The starting design is a 78-residue helical minibinder that lies against the UDP binding domain-containing protein of Fusobacterium varium.

Target sequence: MVYSREISKGSKCDIREARLINDFKPRFIVNKVDEILQGNKELTVGVLGLAYKPDIDDLRESPAMEIAEILRDKGYEVIACEPNVNKEEVDGFKLCSLEEILKKADYLVLAQGHKIFKENIEILKTKKIYDCLGIIK

Starting design: QPPPPNERFYRFLREYFRDYLAELDPDIRREMERLFEDLRYARNPYEENRFFDRMYEFADRYRDEFRRIRRRLRRRRQ

The two are predicted to dock like this:
């Protein structure tokens, strides 16, 4: 079986309708997470990865960043693990180490396939997690 | 009976693309409707991702038809 390895294919597509479908995906993902959490806004959601691509520090137009933003707009406390950015926060999101986010988050969203997350897949499998990428089996 | 897992998003897609569905060739329309039904009943992230991948491929396959319909719909706004 073939799993999707990216949240969105939008940057490669010049067809409006395909772009629209890809643009709906972050909101769909957040709505599924919100349903899983039963709208309990006291819960903390940990977003694993914010970069546009694996193993880079570019956050511009990132579907992963959009997921984090929509979750925050819905009222969730959102923390993130973005290992390629050496700051305490970005765009209002507190940045945690992988160890910290695994302790602090009530629910995880695997939004970018950074090497550190792939190396820790077996640990991630044990957590309450939404796999945006289809890399957890 | 519990409702389909993605009923709300399914209805959103049907409404958003309503005018496109009405203009599509019947065989192409049925394919798009089947894709929307696949999302409607998707049970897990794997099946959900499959819908998005297949819908992307569908839209690319029929891009000329979608462009033609989009132009028709824009003219109706005048």
């Amino acid at each position: 079986m073939v799993y999707s390895r990216e949240i969105s294919k939008g940057s490669k597509c010049d067809i409006r309708e395909a772009r629209l479908i890809n643009d709906f995906k972050p909101r769909f993902i957040v709505n599924k997470v919100d349903e899983i959490l039963q709208g309990n806004k006291e819960l903390t959601v940990g977003v694993l990865g914010l970069a546009y691509k694996p193993d880079i520090d570019d956050l511009r137009e990132s579907p992963a960043m959009e997921i984090a933003e929509i979750l925050r707009d819905k009222g969730y406390e959102v923390i993130a693990c973005e290992p390629n950015v050496n700051k305490e926060e970005v765009d209002g999101f507190k940045l945690c180490s992988l160890e910290e986010i695994l302790k602090k988050a009530d629910y995880l969203v695997l939004a970018q396939g950074h090497k550190i997350f792939k190396e820790n897949i077996e640990i991630l499998k044990t957590k309450k997690i939404y796999d945006c990428l289809g890399i957890i089996k | 009976q519990p409702p389909p897992p993605n009923e709300r998003f399914y209805r959103f897609l049907r409404e958003y693309f309503r005018d496109y569905l009405a203009e599509l060739d019947p065989d192409i329309r049925r394919e798009m409707e089947r894709l929307f039904e696949d999302l409607r009943y998707a049970r897990n992230p794997y099946e959900e991702n499959r819908f998005f991948d297949r819908m992307y491929e569908f839209a690319d396959r029929y891009r000329d038809e979608f462009r033609r319909i989009r132009r028709r719909l824009r003219r109706r706004r005048q």

The binder's first and third helices do most of the work, flanking a target helix that exposes Leu20, Ile21, Phe24 and Phe28. The binder's Phe9, Phe12, Leu13 and Phe52 are among the side chains covering this hydrophobic strip. Near either end, charges pair up: binder Glu48 with target Lys32, and binder Arg70 with target Glu17. All structures and binding outcomes here are computed, and none has been measured. Each design adds mutations to the running best, initially this starting sequence.

We begin with Leu39→Phe, Tyr46→Arg and Phe66→Leu. The original residues rest on the target's Phe28, Tyr3 and Glu17, respectively. For this variant, predicted affinity falls relative to the running best. Phe39 and Leu66 keep the same partners, but Arg46 only grazes the target's tail, and binder Arg63 leaves target Ile15. Losing the ring against Tyr3 may contribute. The mutations are dropped.

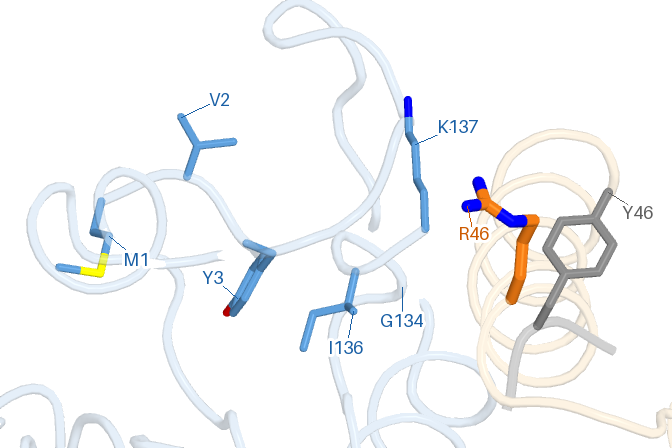
Tyr46→Arg is shown with the target's Tyr3, Gly134, Ile136 and Lys137, with the old side chain gray, the new one orange and target residues blue. Here and below, any dashes link polar atoms that lie close in one sampled model; the discussion ignores those that don't recur across predictions.

Next come Glu48→Leu, Phe52→Glu and Phe66→Asn. Besides pairing with the target's Lys32, Glu48 hydrogen-bonds to its Tyr130 and touches its Phe28. Phe52 covers target Ile21, Lys25 and Phe28, while Phe66 meets target Glu17. Were the binder to take on these mutations, the expected result would be a large loss of binding. No reliable pose emerges, plausibly because a useful charge is removed while another lands on a hydrophobic patch.

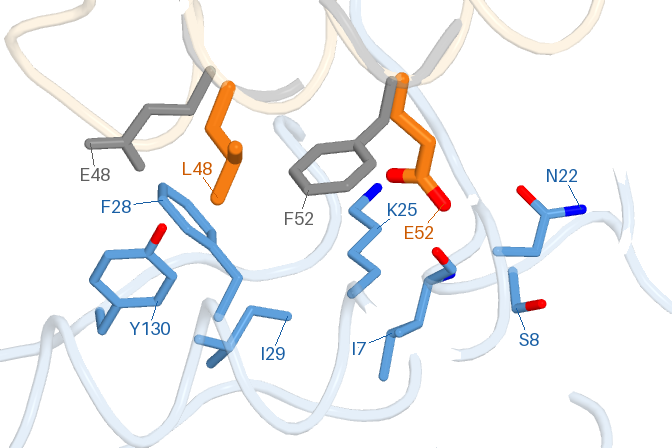
Phe52→Glu and Glu48→Leu are overlaid on the earlier pose, near the target's Lys25, Phe28 and Tyr130.

Phe12→Ile, Glu48→Arg and Ala59→Ile alter residues that touch, in turn, the target's Phe24, its Lys32 and Tyr130, and its Glu17 and Ala18. In the model, this set strongly disfavors binding, and the binder cannot be placed with confidence. Arg48 would face the positive Lys32, making repulsion a reasonable suspect, though the other mutations may share the blame.

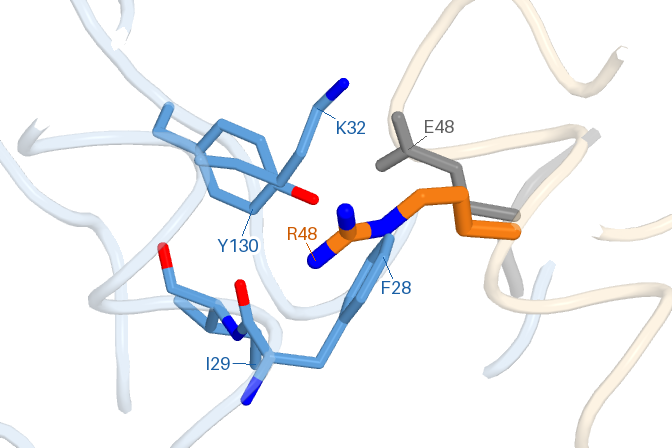
Glu48→Arg is overlaid on the earlier pose, beside the target's Phe28, Lys32 and Tyr130.

Pro45→Trp and Tyr56→Lys change two residues of the third helix, which lie on the target's Tyr130 and Ala18. Predicted binding deteriorates versus the running best. Trp45 settles on target Asp131, Gly134 and Ile136, while Lys56 scarcely reaches target Asn22. The binder shifts, and its Tyr20 and Phe66 lose their packing on target Glu17. The bulky tryptophan may be levering it out of place. The starting design stays.

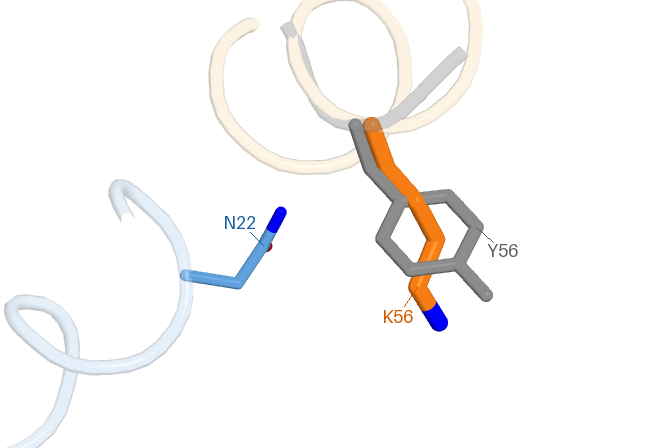
Tyr56→Lys is shown near the target's Asn22, with the old binder overlaid on the new pose.

Phe9→His and Tyr56→Arg replace a ring lying on the target's Phe24 and Phe28 and another lying on its Ala18. The computed verdict is a probable improvement. In a shifted pose, His9 keeps target Phe28 and hydrogen-bonds to target Tyr3 and Glu35, while binder Arg8 also pairs with Glu35. Arg56 hydrogen-bonds to target Asn22, although it sits close to the like-charged Lys25. The added polar contacts seem to outweigh that repulsion, and this design becomes the running best.

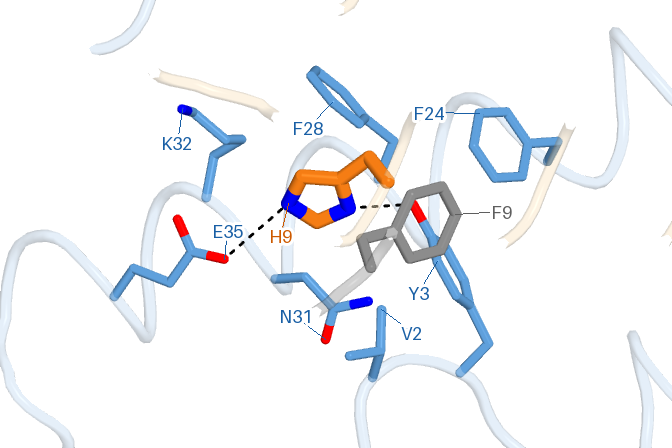
Phe9→His is shown among the target's Tyr3, Phe24, Phe28 and Glu35.

Now consider Pro45→Asp and Arg56→Tyr. Pro45 lies against the target's Tyr130 and Asp131, and Arg56 bonds to its Asn22. What the pair produces in the model is essentially unaltered binding. Asp45 bonds to the backbone of Asp131 but approaches its negative charge, and Tyr56 keeps the Asn22 bond while spreading over target Ala18 and Ile21. The pose moves and binder Arg8 loses its salt bridge, so gains and losses may cancel. Neither mutation is kept.

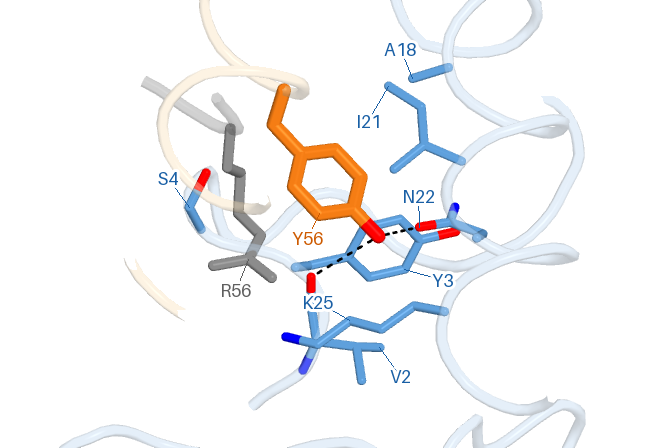
Arg56→Tyr is shown with the target's Ala18, Ile21, Asn22 and Lys25.

The following design carries Arg8→Gln, Tyr20→Glu and Tyr46→Leu. Arg8 pairs with the target's Glu35, Tyr20 bonds to its Glu17, and Tyr46 now rests on its Gly134. Predicted affinity drops below that of the running best. Gln8 touches only target Met1, Glu20 and Leu46 find no lasting partner, and binder Glu48 loses its salt bridge to target Lys32. Placing an acid near Glu17 probably adds to the cost.

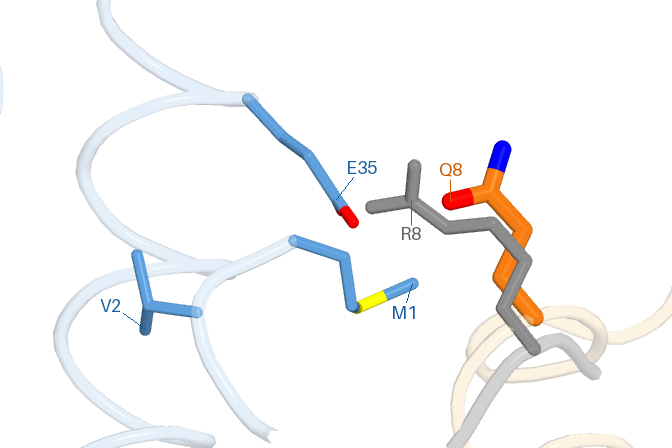
Arg8→Gln is shown near the target's Met1, Val2 and Glu35.

Leu39→Val, Arg70→Ile and Leu73→Lys come next. Leu39 touches the target's Phe28, Arg70 pairs with its Glu17, and Leu73 just brushes its Cys13. Adopting these would be expected to cost binding. Val39 still reaches Phe28 and Ile70 lies against Glu17, but Lys73 makes no stable contact and the binder shifts. Isoleucine cannot replace the salt bridge, which may explain the decline. The running best stands.

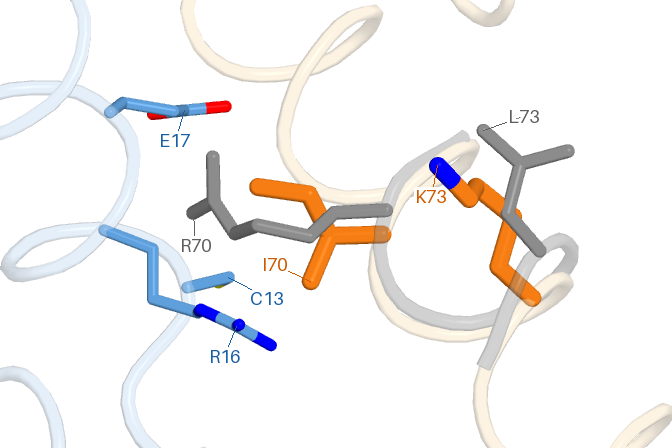
Arg70→Ile and Leu73→Lys are shown near the target's Cys13, Arg16 and Glu17, with the old binder overlaid on the new pose.

Asn6→Met, Leu39→Gln and Glu48→Pro all affect residues around the target's Phe28, and Asn6 and Glu48 also engage its Lys32. Together they are predicted to disfavor binding heavily, leaving no trustworthy pose. Methionine and proline cannot supply the polar contacts to Lys32, and a proline may also distort the binder's third helix.

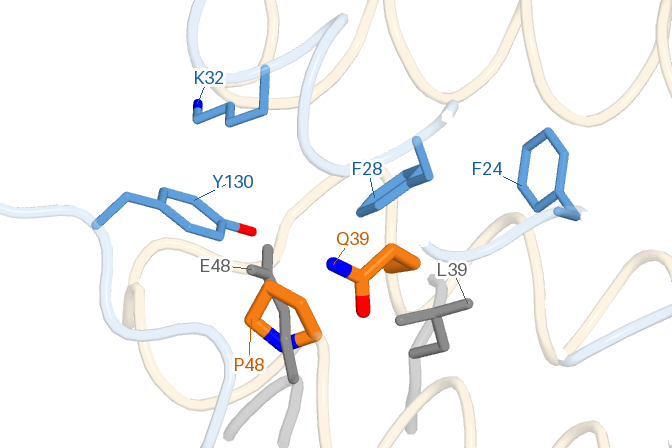
Glu48→Pro and Leu39→Gln are shown with the target's Phe24, Phe28, Lys32 and Tyr130.

Another design combines Leu13→Val, Phe52→Tyr and Phe66→Gln. Leu13 sits on the target's Phe24, Phe52 on its Phe24, Lys25 and Phe28, and Phe66 on its Glu17. Modelled binding deteriorates sharply, and the binder finds no convincing position. Tyrosine adds only a hydroxyl, but burying one without a partner can be costly. The shorter valine and the missing ring at position 66 could matter too.

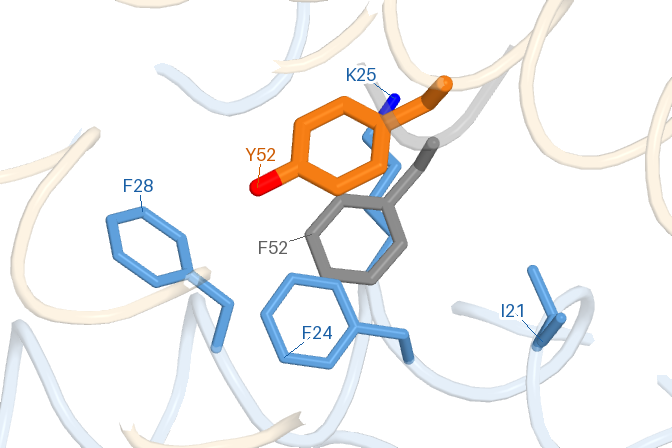
Phe52→Tyr is shown against the target's Ile21, Phe24, Lys25 and Phe28.

With Tyr46→Ser and Met55→Tyr, the residues replaced touch the target's Gly134 and Ile21. The prediction is a probable impairment. Ser46 hardly reaches Gly134, Tyr55 stays on Ile21, and binder Tyr20 loses hold of target Glu17. A rigid ring may fit less easily than methionine, though the contacts do not establish that. Both are discarded.

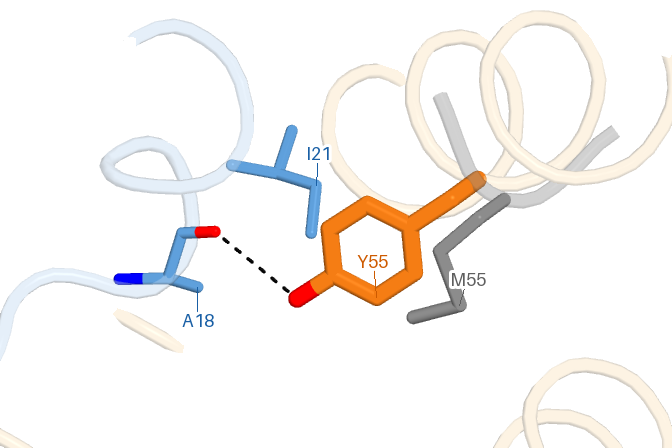
Met55→Tyr is shown beside the target's Ala18 and Ile21.

Next are Gln1→Asn, Phe12→Asp and Arg74→Glu. Gln1 has no regular partner, Phe12 covers the target's Tyr3 and Phe24, and Arg74 pairs with its Asp14. What they produce, by computation, is much the same binding. Asn1 remains free, Asp12 still touches Phe24, and Glu74 pairs with target Arg16 instead as the pose shifts. This edge of the target apparently accommodates either charge, but the contacts do not explain why losing the ring is tolerated. The running best is retained.

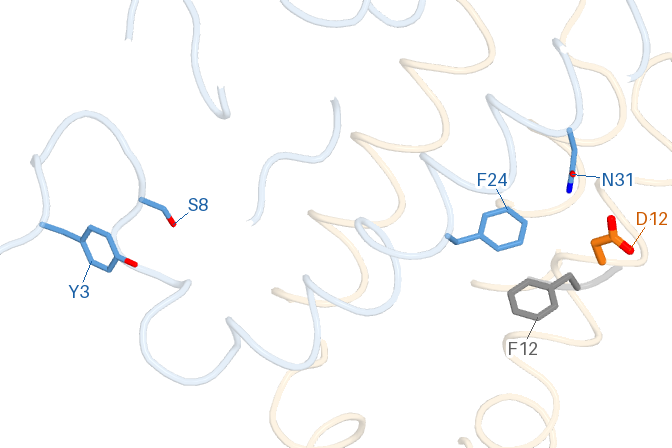
Phe12→Asp is shown with the target's Tyr3, Phe24 and Asn31.

Leu39→Tyr, Glu48→Ala and Phe52→Tyr change three neighbors of the target's Phe28, including the partner of its Lys32 and Tyr130. For this variant, predicted affinity falls steeply, and no dependable pose remains. Removing the acid and adding hydroxyls to a hydrophobic cluster are both plausible causes, and this design cannot separate them.

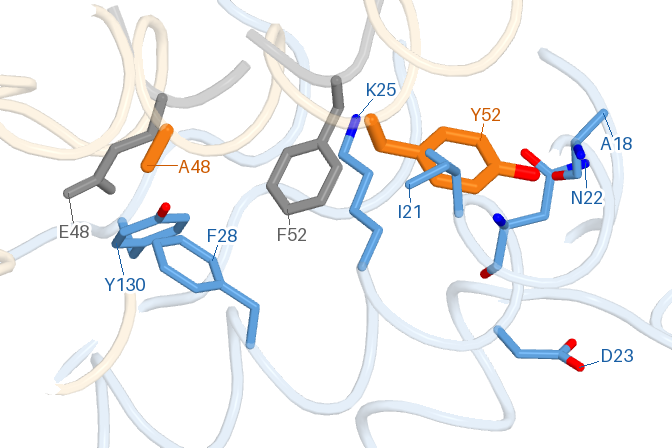
Phe52→Tyr and Glu48→Ala are overlaid on the earlier pose, near the target's Ile21, Lys25, Phe28 and Tyr130.

Leu13→Tyr enlarges a residue on the target's Phe24, while Glu48→Asp shortens the partner of its Lys32 and Tyr130. Were the binder to take on both, little change in binding would be expected. Tyr13 keeps Phe24 and adds a hydrogen bond to target Tyr3. Asp48 loses the salt bridge but holds Phe28 and Tyr130, suggesting that an acid able to bond to Tyr130 may matter more than the pairing with Lys32. Neither is carried forward.

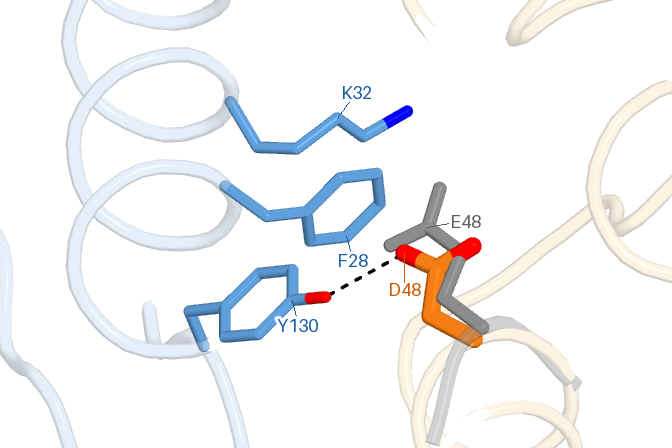
Glu48→Asp is shown with the target's Phe28, Lys32 and Tyr130.

Then come Tyr16→Gln, Met55→His and Phe66→His. Tyr16 bonds to the target's Ser11 and Lys12 and lies on its Leu20, Met55 touches its Ile21, and Phe66 its Glu17. These mutations disfavor binding in the model. His55 stays on Ile21, but Gln16 and His66 disengage and the binder shifts. The smaller, more polar side chains probably cover this surface less well, and they are set aside.

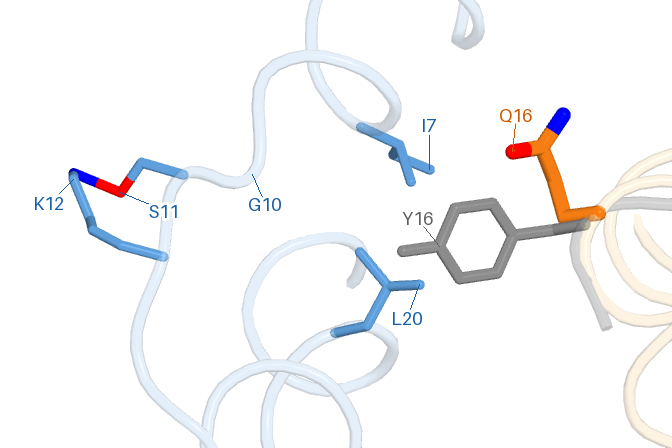
Tyr16→Gln is shown near the target's Ser11, Lys12 and Leu20.

Consider His9→Met, Arg56→Tyr and Ala59→Ile. His9 bonds to the target's Tyr3 and Glu35, Arg56 bonds to its Asn22, and Ala59 touches its Glu17 and Ala18. Predicted binding improves over the running best. The pose shifts, with Met9 lying along target Phe28, Asn31 and Lys32, and Ile59 against target Glu17, Leu20 and Ile21. Tyr56 covers Ala18 and Ile21, bonds to Asn22 and the backbone of target Lys9, and removes the positive charge near target Lys25. Fuller packing is the likely benefit, and all three carry forward.

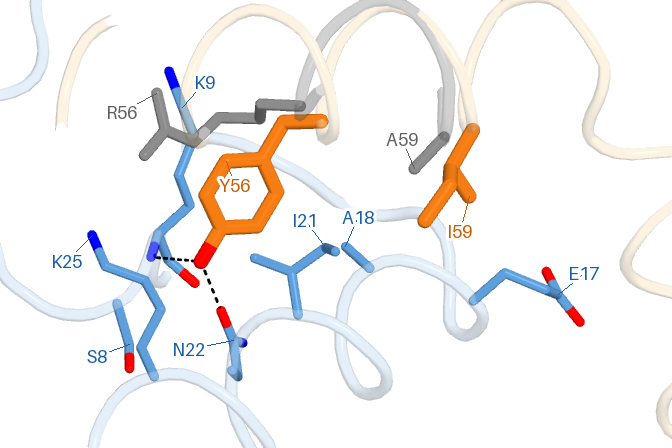
Arg56→Tyr and Ala59→Ile are shown among the target's Lys9, Glu17, Ile21 and Asn22, with the old binder overlaid on the new pose.

On this new running best, the next design places Met9→Thr, Asp53→Ser and Tyr56→Asn. Met9 spans the target's Phe28, Asn31 and Lys32, Asp53 bonds to the backbone of its Tyr3 and Ser4, and Tyr56 reaches from its Lys9 to Asn22. The computed verdict is a probable, and large, impairment. Thr9 touches target Phe24 and Phe28, Ser53 lets go, and Asn56 keeps only the Asn22 bond. That bond seems unable to make up for so much lost surface.

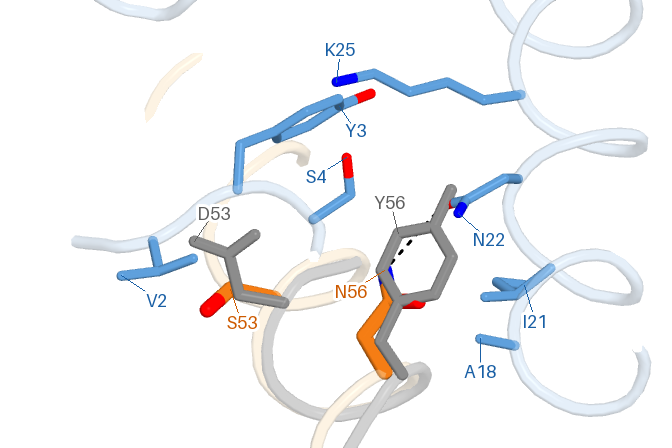
Tyr56→Asn and Asp53→Ser are shown with the target's Tyr3, Ser4, Ile21 and Asn22.

Met9→His, Pro45→Ile and Tyr56→Arg alter the residues lying on the target's Phe28, Asn31 and Lys32, on its Tyr130 and Asp131, and on its Lys9 and Ala18 to Asn22 patch. What they produce is weaker predicted binding. His9 does not recover its earlier hydrogen bonds, Ile45 moves to target Cys132, and Arg56 retains only target Ile21 and Asn22. The value of histidine and arginine here probably depends on the pose and their neighbors. The running best is unchanged.

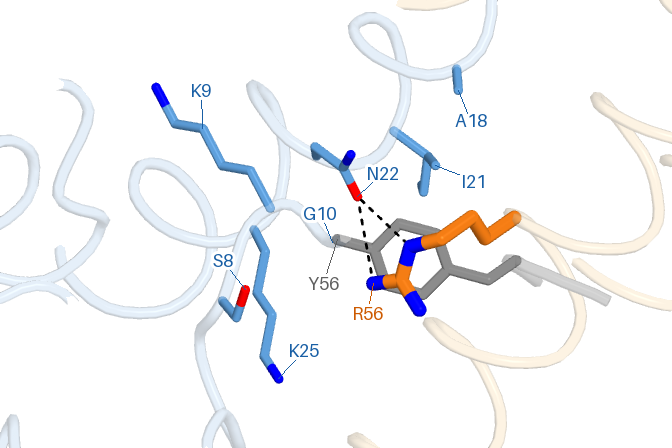
Tyr56→Arg is shown with the target's Lys9, Ile21, Asn22 and Lys25.

Now take Phe17→Leu, Pro45→Asp and Ile69→Val. Phe17 rests on the target's Leu20 and Ile21, Pro45 on its Tyr130 and Asp131, and Ile69 has no consistent target contact. For this variant, predicted affinity rises. Leu17 keeps Leu20, which binder Tyr16 now also reaches, and Val69 remains uninvolved. Asp45 preserves the proline's contacts and bonds to the backbone of Asp131, as does binder Asn49. These bonds may help, although Asp45 brought no net gain in its earlier setting. All three mutations are kept.

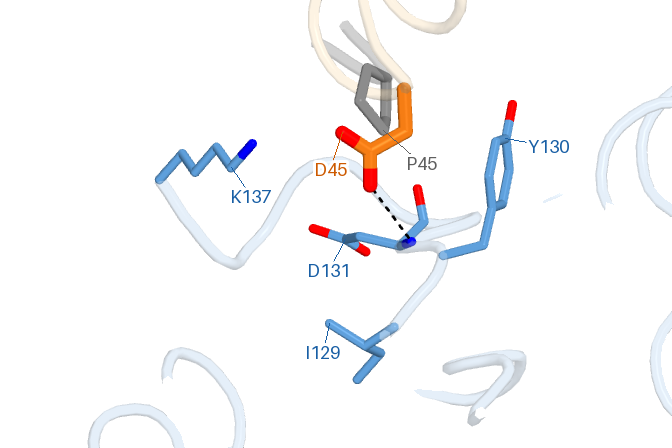
Pro45→Asp is shown beside the target's Ile129, Tyr130, Asp131 and Lys137.

This design is the overall best, with a confidently modelled interface and far better predicted binding than the start. Its net mutations are Phe9→Met, Phe17→Leu, Pro45→Asp, Ala59→Ile and Ile69→Val.

Final design: QPPPPNERMYRFLREYLRDYLAELDPDIRREMERLFEDLRYARNDYEENRFFDRMYEFIDRYRDEFRRVRRRLRRRRQ

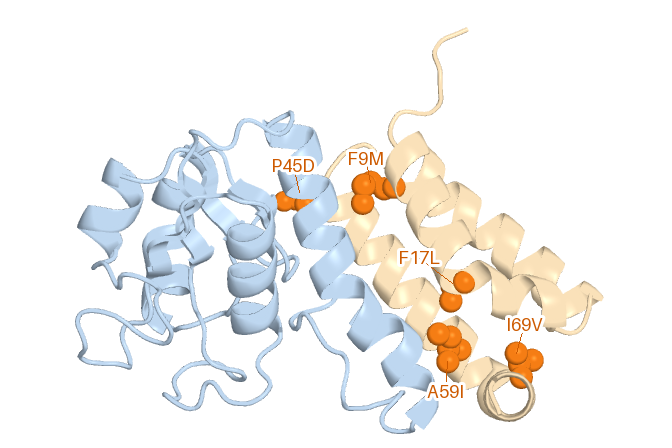
The whole final complex is shown with the target pale blue, the binder pale orange and the side chains that differ from the start as orange spheres.

The predictions favor broad hydrophobic coverage of the target's Leu20, Ile21, Phe24 and Phe28. On the binder, that means phenylalanine at position 52, supported by Met9, Leu13, Leu39, Met55 and Ile59, with aromatic rings at 16 and 66. Tyrosine suits position 56 in the final pose, where it combines packing with hydrogen bonds to target Lys9 and Asn22.

Around that core, the predictions favor an acid at binder position 48, facing target Tyr130 and Lys32, and arginine at 70, facing target Glu17. Hydrogen-bonding side chains at 45 and 49 suit the exposed backbone of target Asp131.

They argue against losing the acid at 48 or putting a hydroxyl or charge at 52, since every such design lacks a reliable pose. They also discourage small polar residues at 16, 56 and 66, and large hydrophobic ones at 45. Because the mutations always come in groups, these preferences are inferred from recurring patterns and contacts, and no single mutation's effect is isolated.